Scientist: The target is the flavin reductase (DIM6/NTAB) family NADH-FMN oxidoreductase RutF, from Hyphomicrobiales.

Target sequence: MTKPNHAAKSAQIAPFWEVLGERPIGFTVLTAAGDEPVGFVGLSVAHVSADPPLLSAALGPGNKAFGPIRRSGAFAVNFLSSRDDAIARTFMKKGASAAERFRPDDWETLATGSPTLSTAAGVFDCVVERVVELDHAKLLVGRVVASRTGKGGAPLVFFRGGLGVMAIQRSKDA

Starting minibinder: GDTLDEIVDILESYGLILFYEEEGEKGIEKLMFYKKNVNVAIYPLENIYLYQSMFDLEMMTVEQLLEEVKKEFG

Predicted structure:
């Protein structure tokens, strides 16, 4: 009758970061409107429901995008592809300006006014449904009000502390 | 001195724990450290430093990295 989780803590817990690093995640950038547009590399985006269409995303406690997201009531989620490597690096770069990150030719809007990346593999444009405040995080629940897919491109992924490109394997089909 | 060894010593002095090392023909290619809600990845040959908080990722200079670590754990 052993309960595997929460048993003898130190003997049953591998280091959190070592385990987490084994999960490849899609490289995503969250964006929002503000006095200047804001955005950051979001490593925590998850789906919650398709109907209603809900996503979650967490922000760390000092993330400068939270204020603009709260004031606008909206944000976009941009799934980047291999075509977006240069843009991905501007969002990774500490201290990059809004002008560097948000060149007008690269960004458009859908429904909420949040910037959406024209070349992204996919975009969800969200209104904020709920914010859950935790000691170490702000968890957003977003309701998707507009979306689109891009055309092709290998997904950018983050895996074992590094940026990579995932090749989509099509076993014997094309 | 050896700049990588100095960086490692400083990170460890703040209590970060080395948990991943990748070595290739040209030497150490990647090191990864953690403490609490922070993960640091270093690519010495490319001079790339990644600071990952729980939900966010930033690439920074070594000077910025060491300042962030000092701010968080100092």
């Amino acid at each position: 009758m052993t309960k595997p989780n929460h048993a003898a803590k130190s003997a049953q817990i591998a280091p959190f970061w070592e385990v987490l690093g084994e999960r490849p995640i899609g490289f995503t950038v969250l964006t929002a409107a503000g006095d200047e547009p804001v955005g950051f590399v979001g490593l925590s985006v998850a789906h919650v429901s398709a109907d209603p269409p809900l996503l979650s995303a967490a922000l760390g406690p000092g993330n400068k995008a939270f204020g603009p997201i709260r004031r606008s009531g909206a944000f976009a989620v941009n799934f980047l592809s291999s075509r977006d490597d240069a843009i991905a690096r501007t969002f990774m770069k500490k201290g990059a300006s809004a002008a560097e990150r948000f060149r007008p030719d690269d960004w458009e809007t859908l429904a909420t006014g949040s910037p959406t990346l024209s070349t992204a593999a996919g975009v969800f444009d969200c209104v904020v449904e709920r914010v859950v405040e935790l000691d170490h995080a702000k968890l957003l629940v977003g309701r998707v009000v507009a979306s689109r897919t891009g055309k092709g491109g290998a997904p950018l992924v983050f895996f074992r502390g590094g940026l990579g490109v995932m090749a989509i394997q099509r076993s014997k089909d094309a | 001195g050896d700049t990588l060894d100095e960086i490692v010593d400083i990170l460890e002095s703040y209590g970060l724990i080395l948990f991943y090392e990748e070595e290739g023909e040209k030497g150490i290619e990647k090191l990864m450290f953690y403490k609490k809600n922070v993960n640091v990845a270093i690519y010495p040959l490319e001079n790339i430093y990644l600071y990952q908080s729980m939900f966010d990722l930033e690439m920074m200079t070594v000077e910025q990295l060491l300042e962030e670590v000092k701010k968080e754990f100092g």

All structures and outcomes here are computed predictions, not measurements.

What does Met54→Asp do in a binder loop?

Colleague: It is predicted to be harmless, ranking level with the start, which remains our reference, the best design so far. Methionine lies against the target's Phe16 and Trp17, while aspartate only grazes Trp17, so that hydrophobic contact seems dispensable.

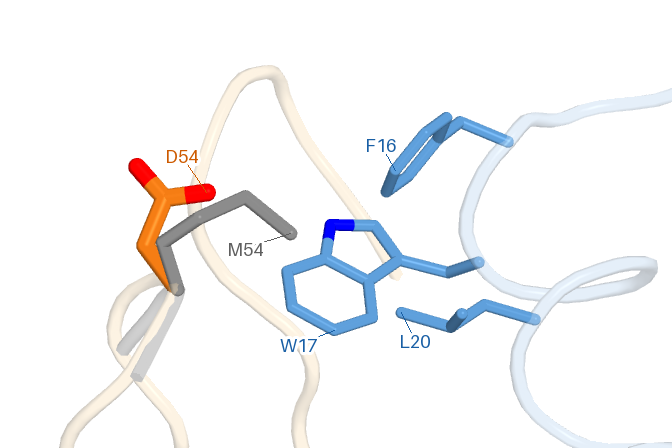
Met54→Asp beside target Phe16, Trp17 and Leu20, with the old side chain gray, the new one orange and target residues blue. Here and below, any dashes link polar atoms that lie close in one sampled model; some don't hold up in repeat predictions, and the text doesn't count them.

Scientist: What about Asn37→Ser, Ala41→Gly, Gln52→Ala and Met59→Glu together?

Colleague: The design ranks far lower, and cannot be placed reliably on the target. In the reference, binder Asn37 and Ala41 make little contact, but Gln52 in strand 4 rests on target Trp17, Leu43 and Phe158, and Met59 in strand 5 rests on target Met92. Trimming one and charging the other could spoil that packing, though no swap is isolated.

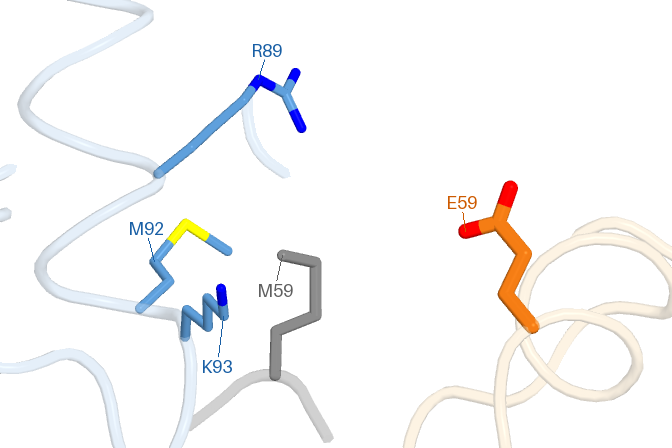
Met59→Glu, overlaid on the reference pose, near target Arg89, Met92 and Lys93.

Scientist: And Lys30→Gly, Lys36→Arg, Leu50→Pro and Asp56→Tyr?

Colleague: This is expected to be a much weaker binder, with no dependable pose. The original Lys30, Lys36 and Asp56 hydrogen-bond to target Arg160, Trp17 and Asn63, respectively. Tyrosine may not fit the aspartate's polar niche, and proline, lacking a backbone NH, may disrupt strand 4.

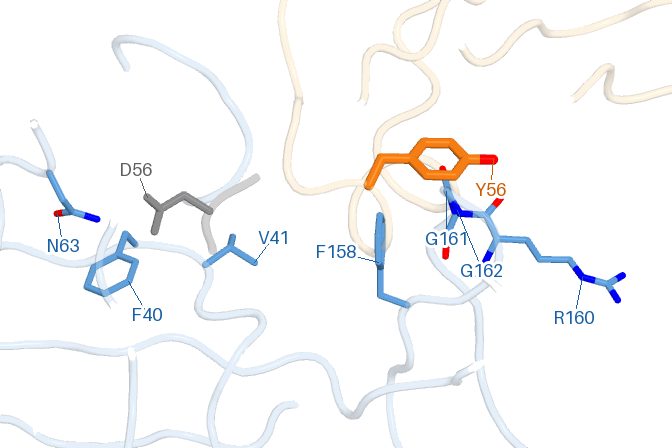
Asp56→Tyr, overlaid on the reference pose, with target residues including Phe40, Val41 and Asn63.

Scientist: How does Phe19→Tyr fare in strand 1?

Colleague: The modelled interaction gets stronger, and this becomes the reference. Either ring sits against target Trp17 and Glu18, and a hydroxyl may suit that partly polar surface. Elsewhere, binder Asp56 gains a hydrogen bond to the target's Gly60 backbone, while binder Met32, Gln52 and Met54 lose some packing. The contacts don't clearly explain the gain.

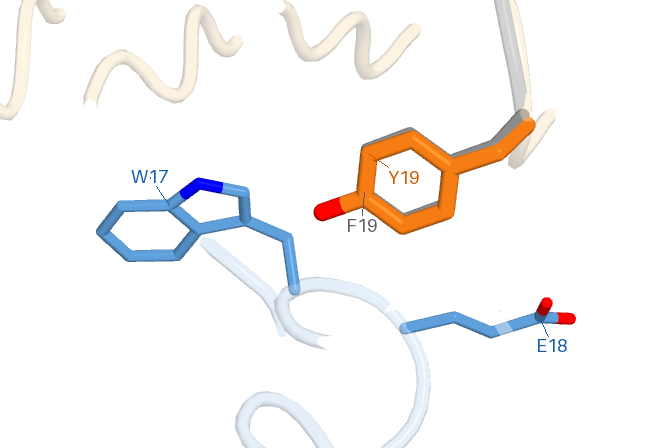
Phe19→Tyr beside target Trp17 and Glu18.

Scientist: What happens with Ala41→Ile in strand 3 and Glu58→Ala in strand 5?

Colleague: The pair is predicted to be helpful, and both join the reference. Isoleucine meets target Gly161 as alanine does, perhaps filling the space beside the glycine better. The other swap gives up a salt bridge to target Lys94. Meanwhile, binder Phe55 gains a backbone hydrogen bond with target Leu43 and packing against target Leu59. Neither swap can take the credit alone.

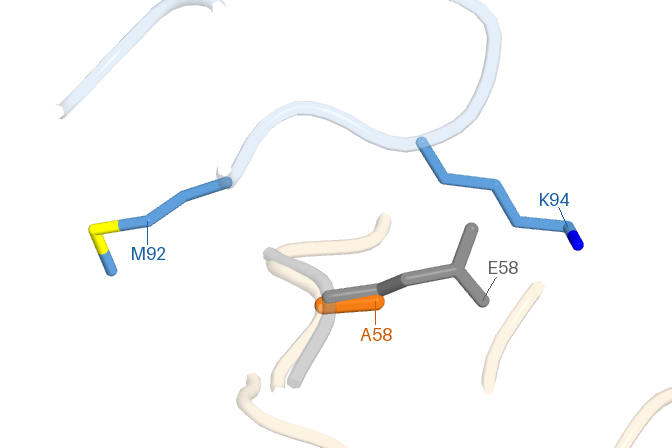
Glu58→Ala near target Met92 and Lys94.

Scientist: What about Lys30→Ala, Tyr43→Trp, Met54→Asp and Phe55→Val?

Colleague: This ranks higher, so all four carry forward into the reference. Binder position 30 loses its hydrogen bond to the target's Arg160 backbone, but the new tryptophan bonds there, replacing tyrosine's bond to target Gly161, and also leans on target Gly162. Binder Tyr20 and Ile41 now meet Arg160 too, Tyr20 with a hydrogen bond.

In the binder's loop, Asp54 makes little contact. Val55 keeps the packing against target Ala58 and Leu59 but loses the rest, including the backbone bond to target Leu43. Fuller engagement of Arg160 may outweigh those losses, though the contributions cannot be separated.

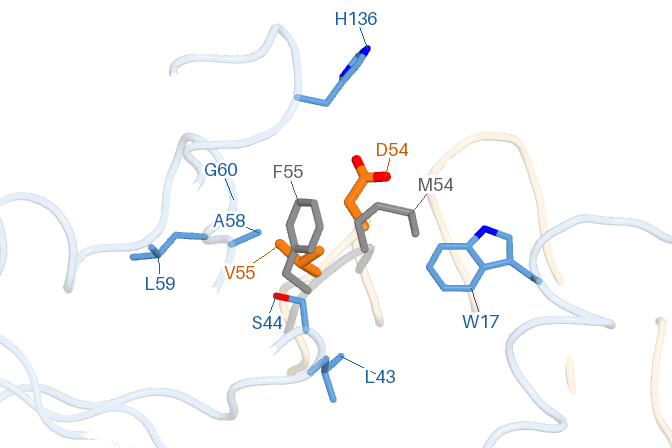
Phe55→Val and Met54→Asp with target residues including Trp17, Leu43, Ala58, Leu59 and His136.

Scientist: Suppose the binder gets its glutamate back, with Ala58→Glu?

Colleague: It ranks about the same, and the reference keeps alanine. Glutamate restores the packing and salt bridge with target Lys94. Such a charge pair may add little because both partners are already well accommodated by water.

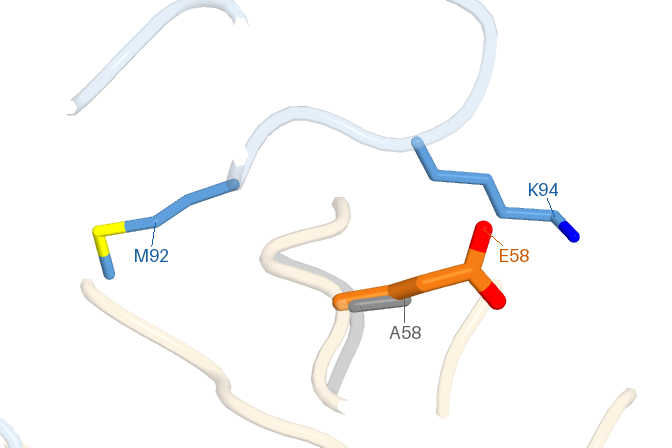
Ala58→Glu near target Met92 and Lys94.

Scientist: And Asn39→Gln in strand 3?

Colleague: The modelled interaction is essentially unchanged, so the reference stands. Both amides lie against target Trp17, which suggests room for the extra methylene. Binder Tyr19 picks up a hydrogen bond to the Trp17 backbone, with no evident benefit.

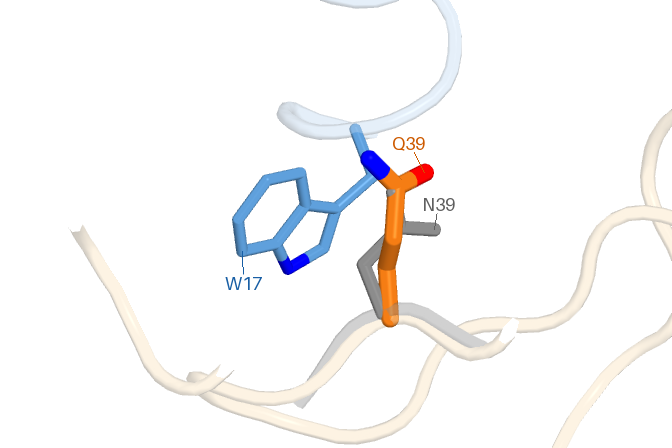
Asn39→Gln beside target Trp17.

Scientist: What does Tyr34→Phe do in strand 2?

Colleague: It is predicted to be harmless, but brings no gain and isn't kept. Phenylalanine covers target Pro15 and Trp17 just as tyrosine does. Aromatic rings pair well with proline and tryptophan, and the hydroxyl appears unnecessary.

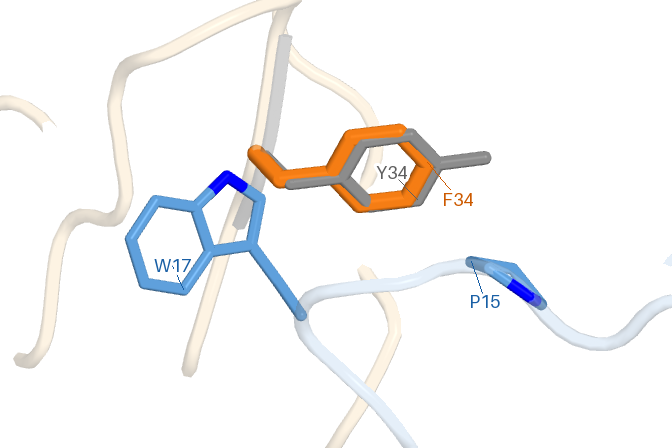
Tyr34→Phe beside target Pro15 and Trp17.

Scientist: How about Leu57→Lys in strand 5?

Colleague: The modelled interaction gets much weaker. Leucine nestles against target Met92 and Phe158, whereas lysine leaves Met92 and lies among target Val41, Leu43 and Phe158. Binder Gln52 and Met59 also lose some packing. The likely cost is a positive charge drawn out of water into a hydrophobic patch.

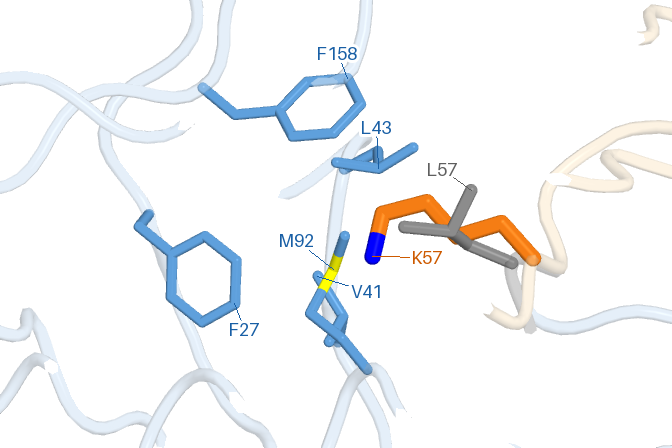
Leu57→Lys among target Phe27, Val41, Leu43, Met92 and Phe158.

Scientist: What comes of Tyr19→Arg with Asp54→Tyr?

Colleague: That design is expected to be a weaker binder. Arginine still touches target Trp17 and Glu18, and the new loop tyrosine adds packing against target Pro61 and His136, so the contacts alone don't explain it. Perhaps a ring suits Trp17 better than a flexible charged chain, but either swap could be responsible.

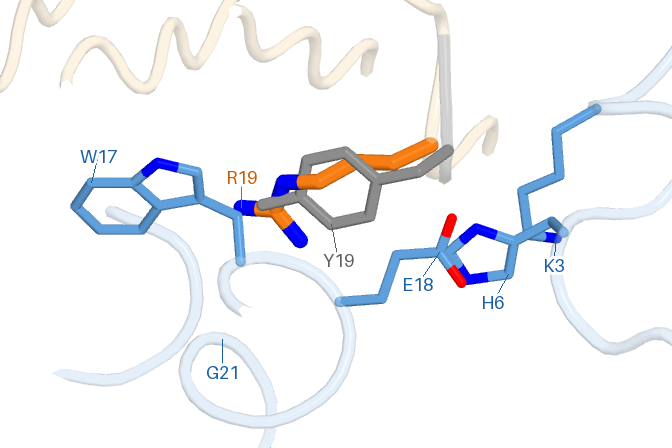
Tyr19→Arg with target residues including Trp17, Glu18 and Gly21.

Scientist: And Met60→Trp, in the loop after strand 5?

Colleague: It is predicted to be harmful. Both side chains rest on target Lys94, but with tryptophan, binder Ala58 also meets that lysine and binder Glu68 loses its salt bridge to it. The rigid, bulky ring may fit this spot less comfortably than a pliable methionine.

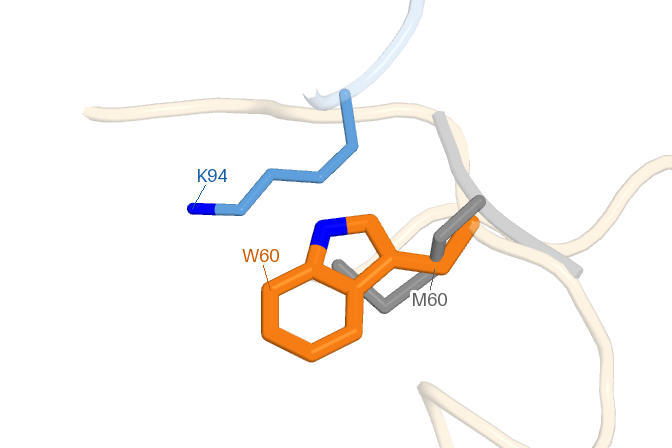
Met60→Trp beside target Lys94.

Scientist: What about Trp43→Asp in strand 3?

Colleague: The ranking holds about level, and tryptophan stays in the reference. Aspartate makes no lasting contact, giving up both the hydrogen bond to the target's Arg160 backbone and the packing on target Gly162. The tryptophan therefore seems dispensable, even though it comes from a helpful group of swaps.

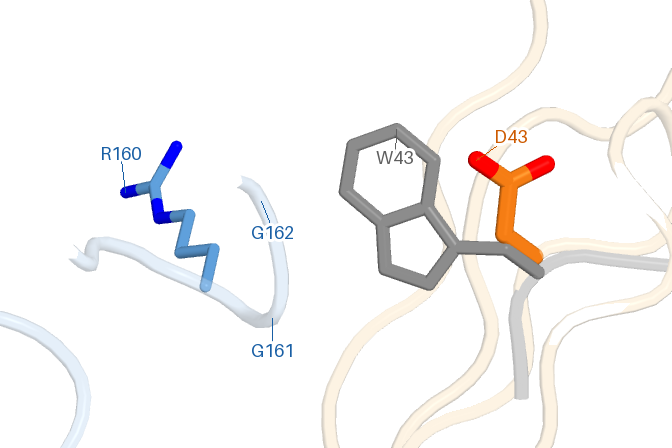
Trp43→Asp near target Arg160, Gly161 and Gly162.

Scientist: How does Leu57→Gly do alongside Glu68→Leu in helix 2?

Colleague: The design ranks lower. Neither new residue keeps steady contact, so the packing against target Met92 and Phe158 and the salt bridge to target Lys94 are gone. Binder Leu50 and Gln52 lose some packing too. Glycine probably leaves the hydrophobic patch unfilled, which fits the lysine result at this position, although the swaps aren't separated here.

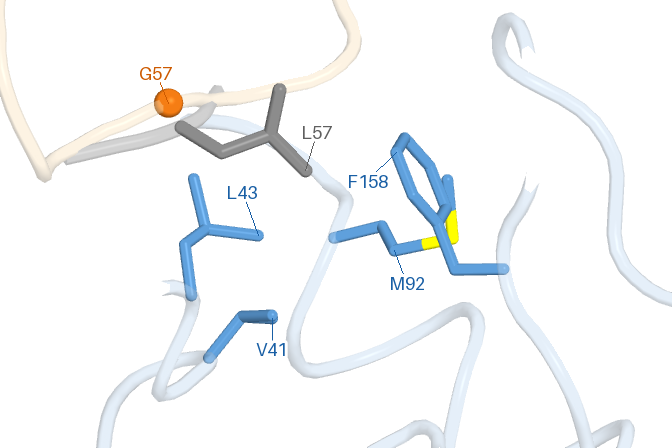
Leu57→Gly among target Val41, Leu43, Met92 and Phe158.

Scientist: What happens with Tyr19→Lys, Ile48→Leu, Asp56→Phe and Gln64→Asn?

Colleague: Together they are predicted to be very harmful, and the binder's placement becomes uncertain. In the reference, binder Ile48 and Gln64 only skim the target. The likelier culprits are losing the ring against target Trp17 and losing the aspartate that hydrogen-bonds to target Gly60 and Asn63, something a phenyl side chain cannot do.

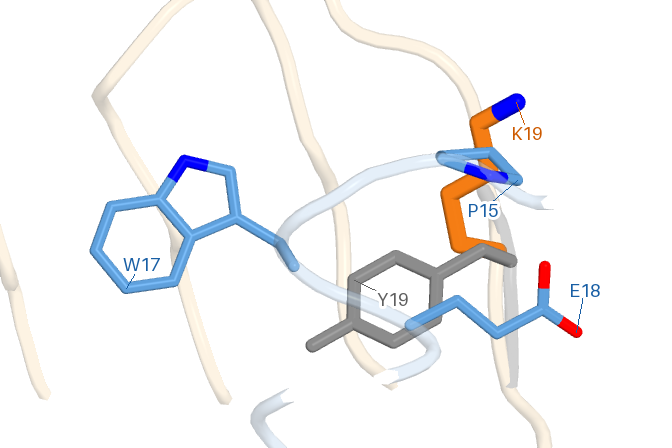
Tyr19→Lys, overlaid on the reference pose, near target Pro15, Trp17 and Glu18.

Scientist: And Asp54→Leu, Leu57→Lys, Met59→Phe and Glu68→Met?

Colleague: This is expected to be a far weaker binder, with no trustworthy pose to inspect. Leu57→Lys is very damaging alone and could suffice. Phenylalanine might also disturb the place where binder Met59 pairs its backbone with those of target Met92 and Lys94. The remaining swaps alter a glancing loop contact and remove the salt bridge to Lys94.

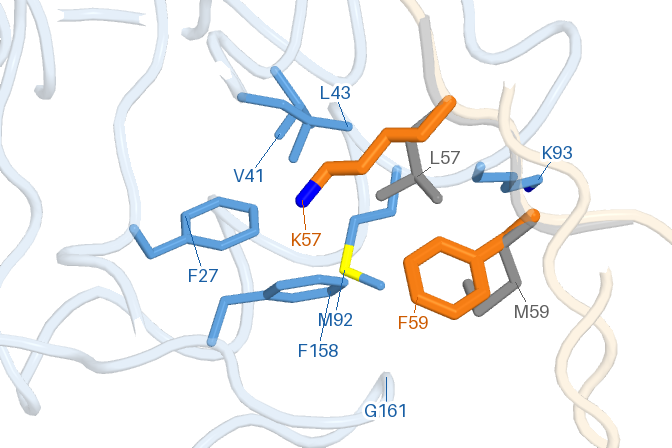
Met59→Phe and Leu57→Lys, overlaid on the reference pose, with target residues including Val41, Met92, Lys93 and Phe158.

Scientist: What does Lys36→Met do in its loop?

Colleague: It is predicted to be harmless, with no gain to displace the reference. Both residues hydrogen-bond to target Trp17 through their own backbone, which probably explains why this side chain can change.

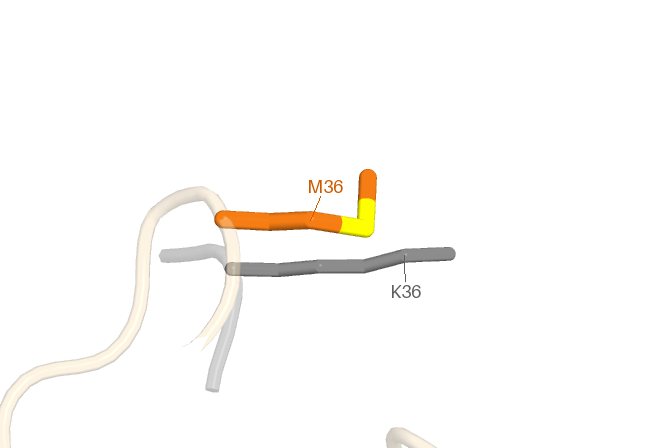
Close-up of the binder's Lys36→Met swap.

Scientist: And Glu68→Ser in helix 2?

Colleague: It ranks about the same, leaving the reference in place. Serine has no steady contact, so the salt bridge to target Lys94 disappears at no apparent cost. That suggests the lost bridge is not the main problem with Met60→Trp, and points toward the glycine when Leu57→Gly accompanies Glu68→Leu.

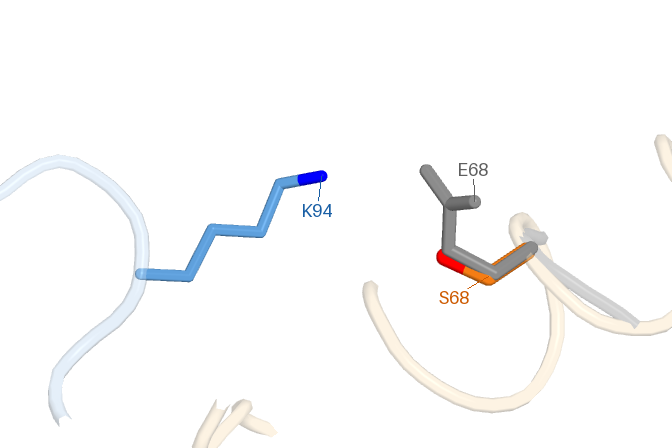
Glu68→Ser near target Lys94.

Scientist: Which design is best overall?

Colleague: The one carrying Phe19→Tyr, Lys30→Ala, Ala41→Ile, Tyr43→Trp, Met54→Asp, Phe55→Val and Glu58→Ala. It ranks far higher than the start, and its interface is predicted with confidence.

Its sequence: GDTLDEIVDILESYGLILYYEEEGEKGIEALMFYKKNVNVIIWPLENIYLYQSDVDLAMMTVEQLLEEVKKEFG

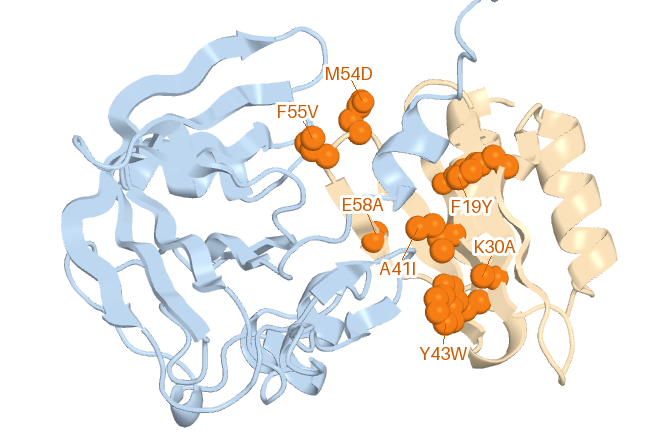
The whole final complex, with the target pale blue, the binder pale orange and side chains that differ from the start as orange spheres.

Scientist: So what does this target want from a binder?

Colleague: The predictions most clearly favor a hydrophobic side chain such as leucine at binder position 57, against target Met92 and Phe158. Beside it, they favor keeping Asp56 for hydrogen bonds to target Gly60 and Asn63, and Met59 for packing and backbone pairing around target Met92, though both rest on combined swaps. At binder position 60, methionine is preferred to tryptophan.

Around target Trp17, they favor tyrosine at binder position 19 and accept either tyrosine or phenylalanine at 34. The best design also surrounds target Arg160 with binder Tyr20, Met32 and Ile41, and sets Val55 against target Ala58 and Leu59, though none of these is tested singly.

Salt bridges to target Lys94 appear optional when changed individually, and binder positions 36, 39 and 43 tolerate the single swaps tried, as 54 tolerates aspartate. The predictions argue against putting lysine or a gap at position 57 and, less certainly, against a bulky ring at 56, a positive charge at 19 or proline in strand 4.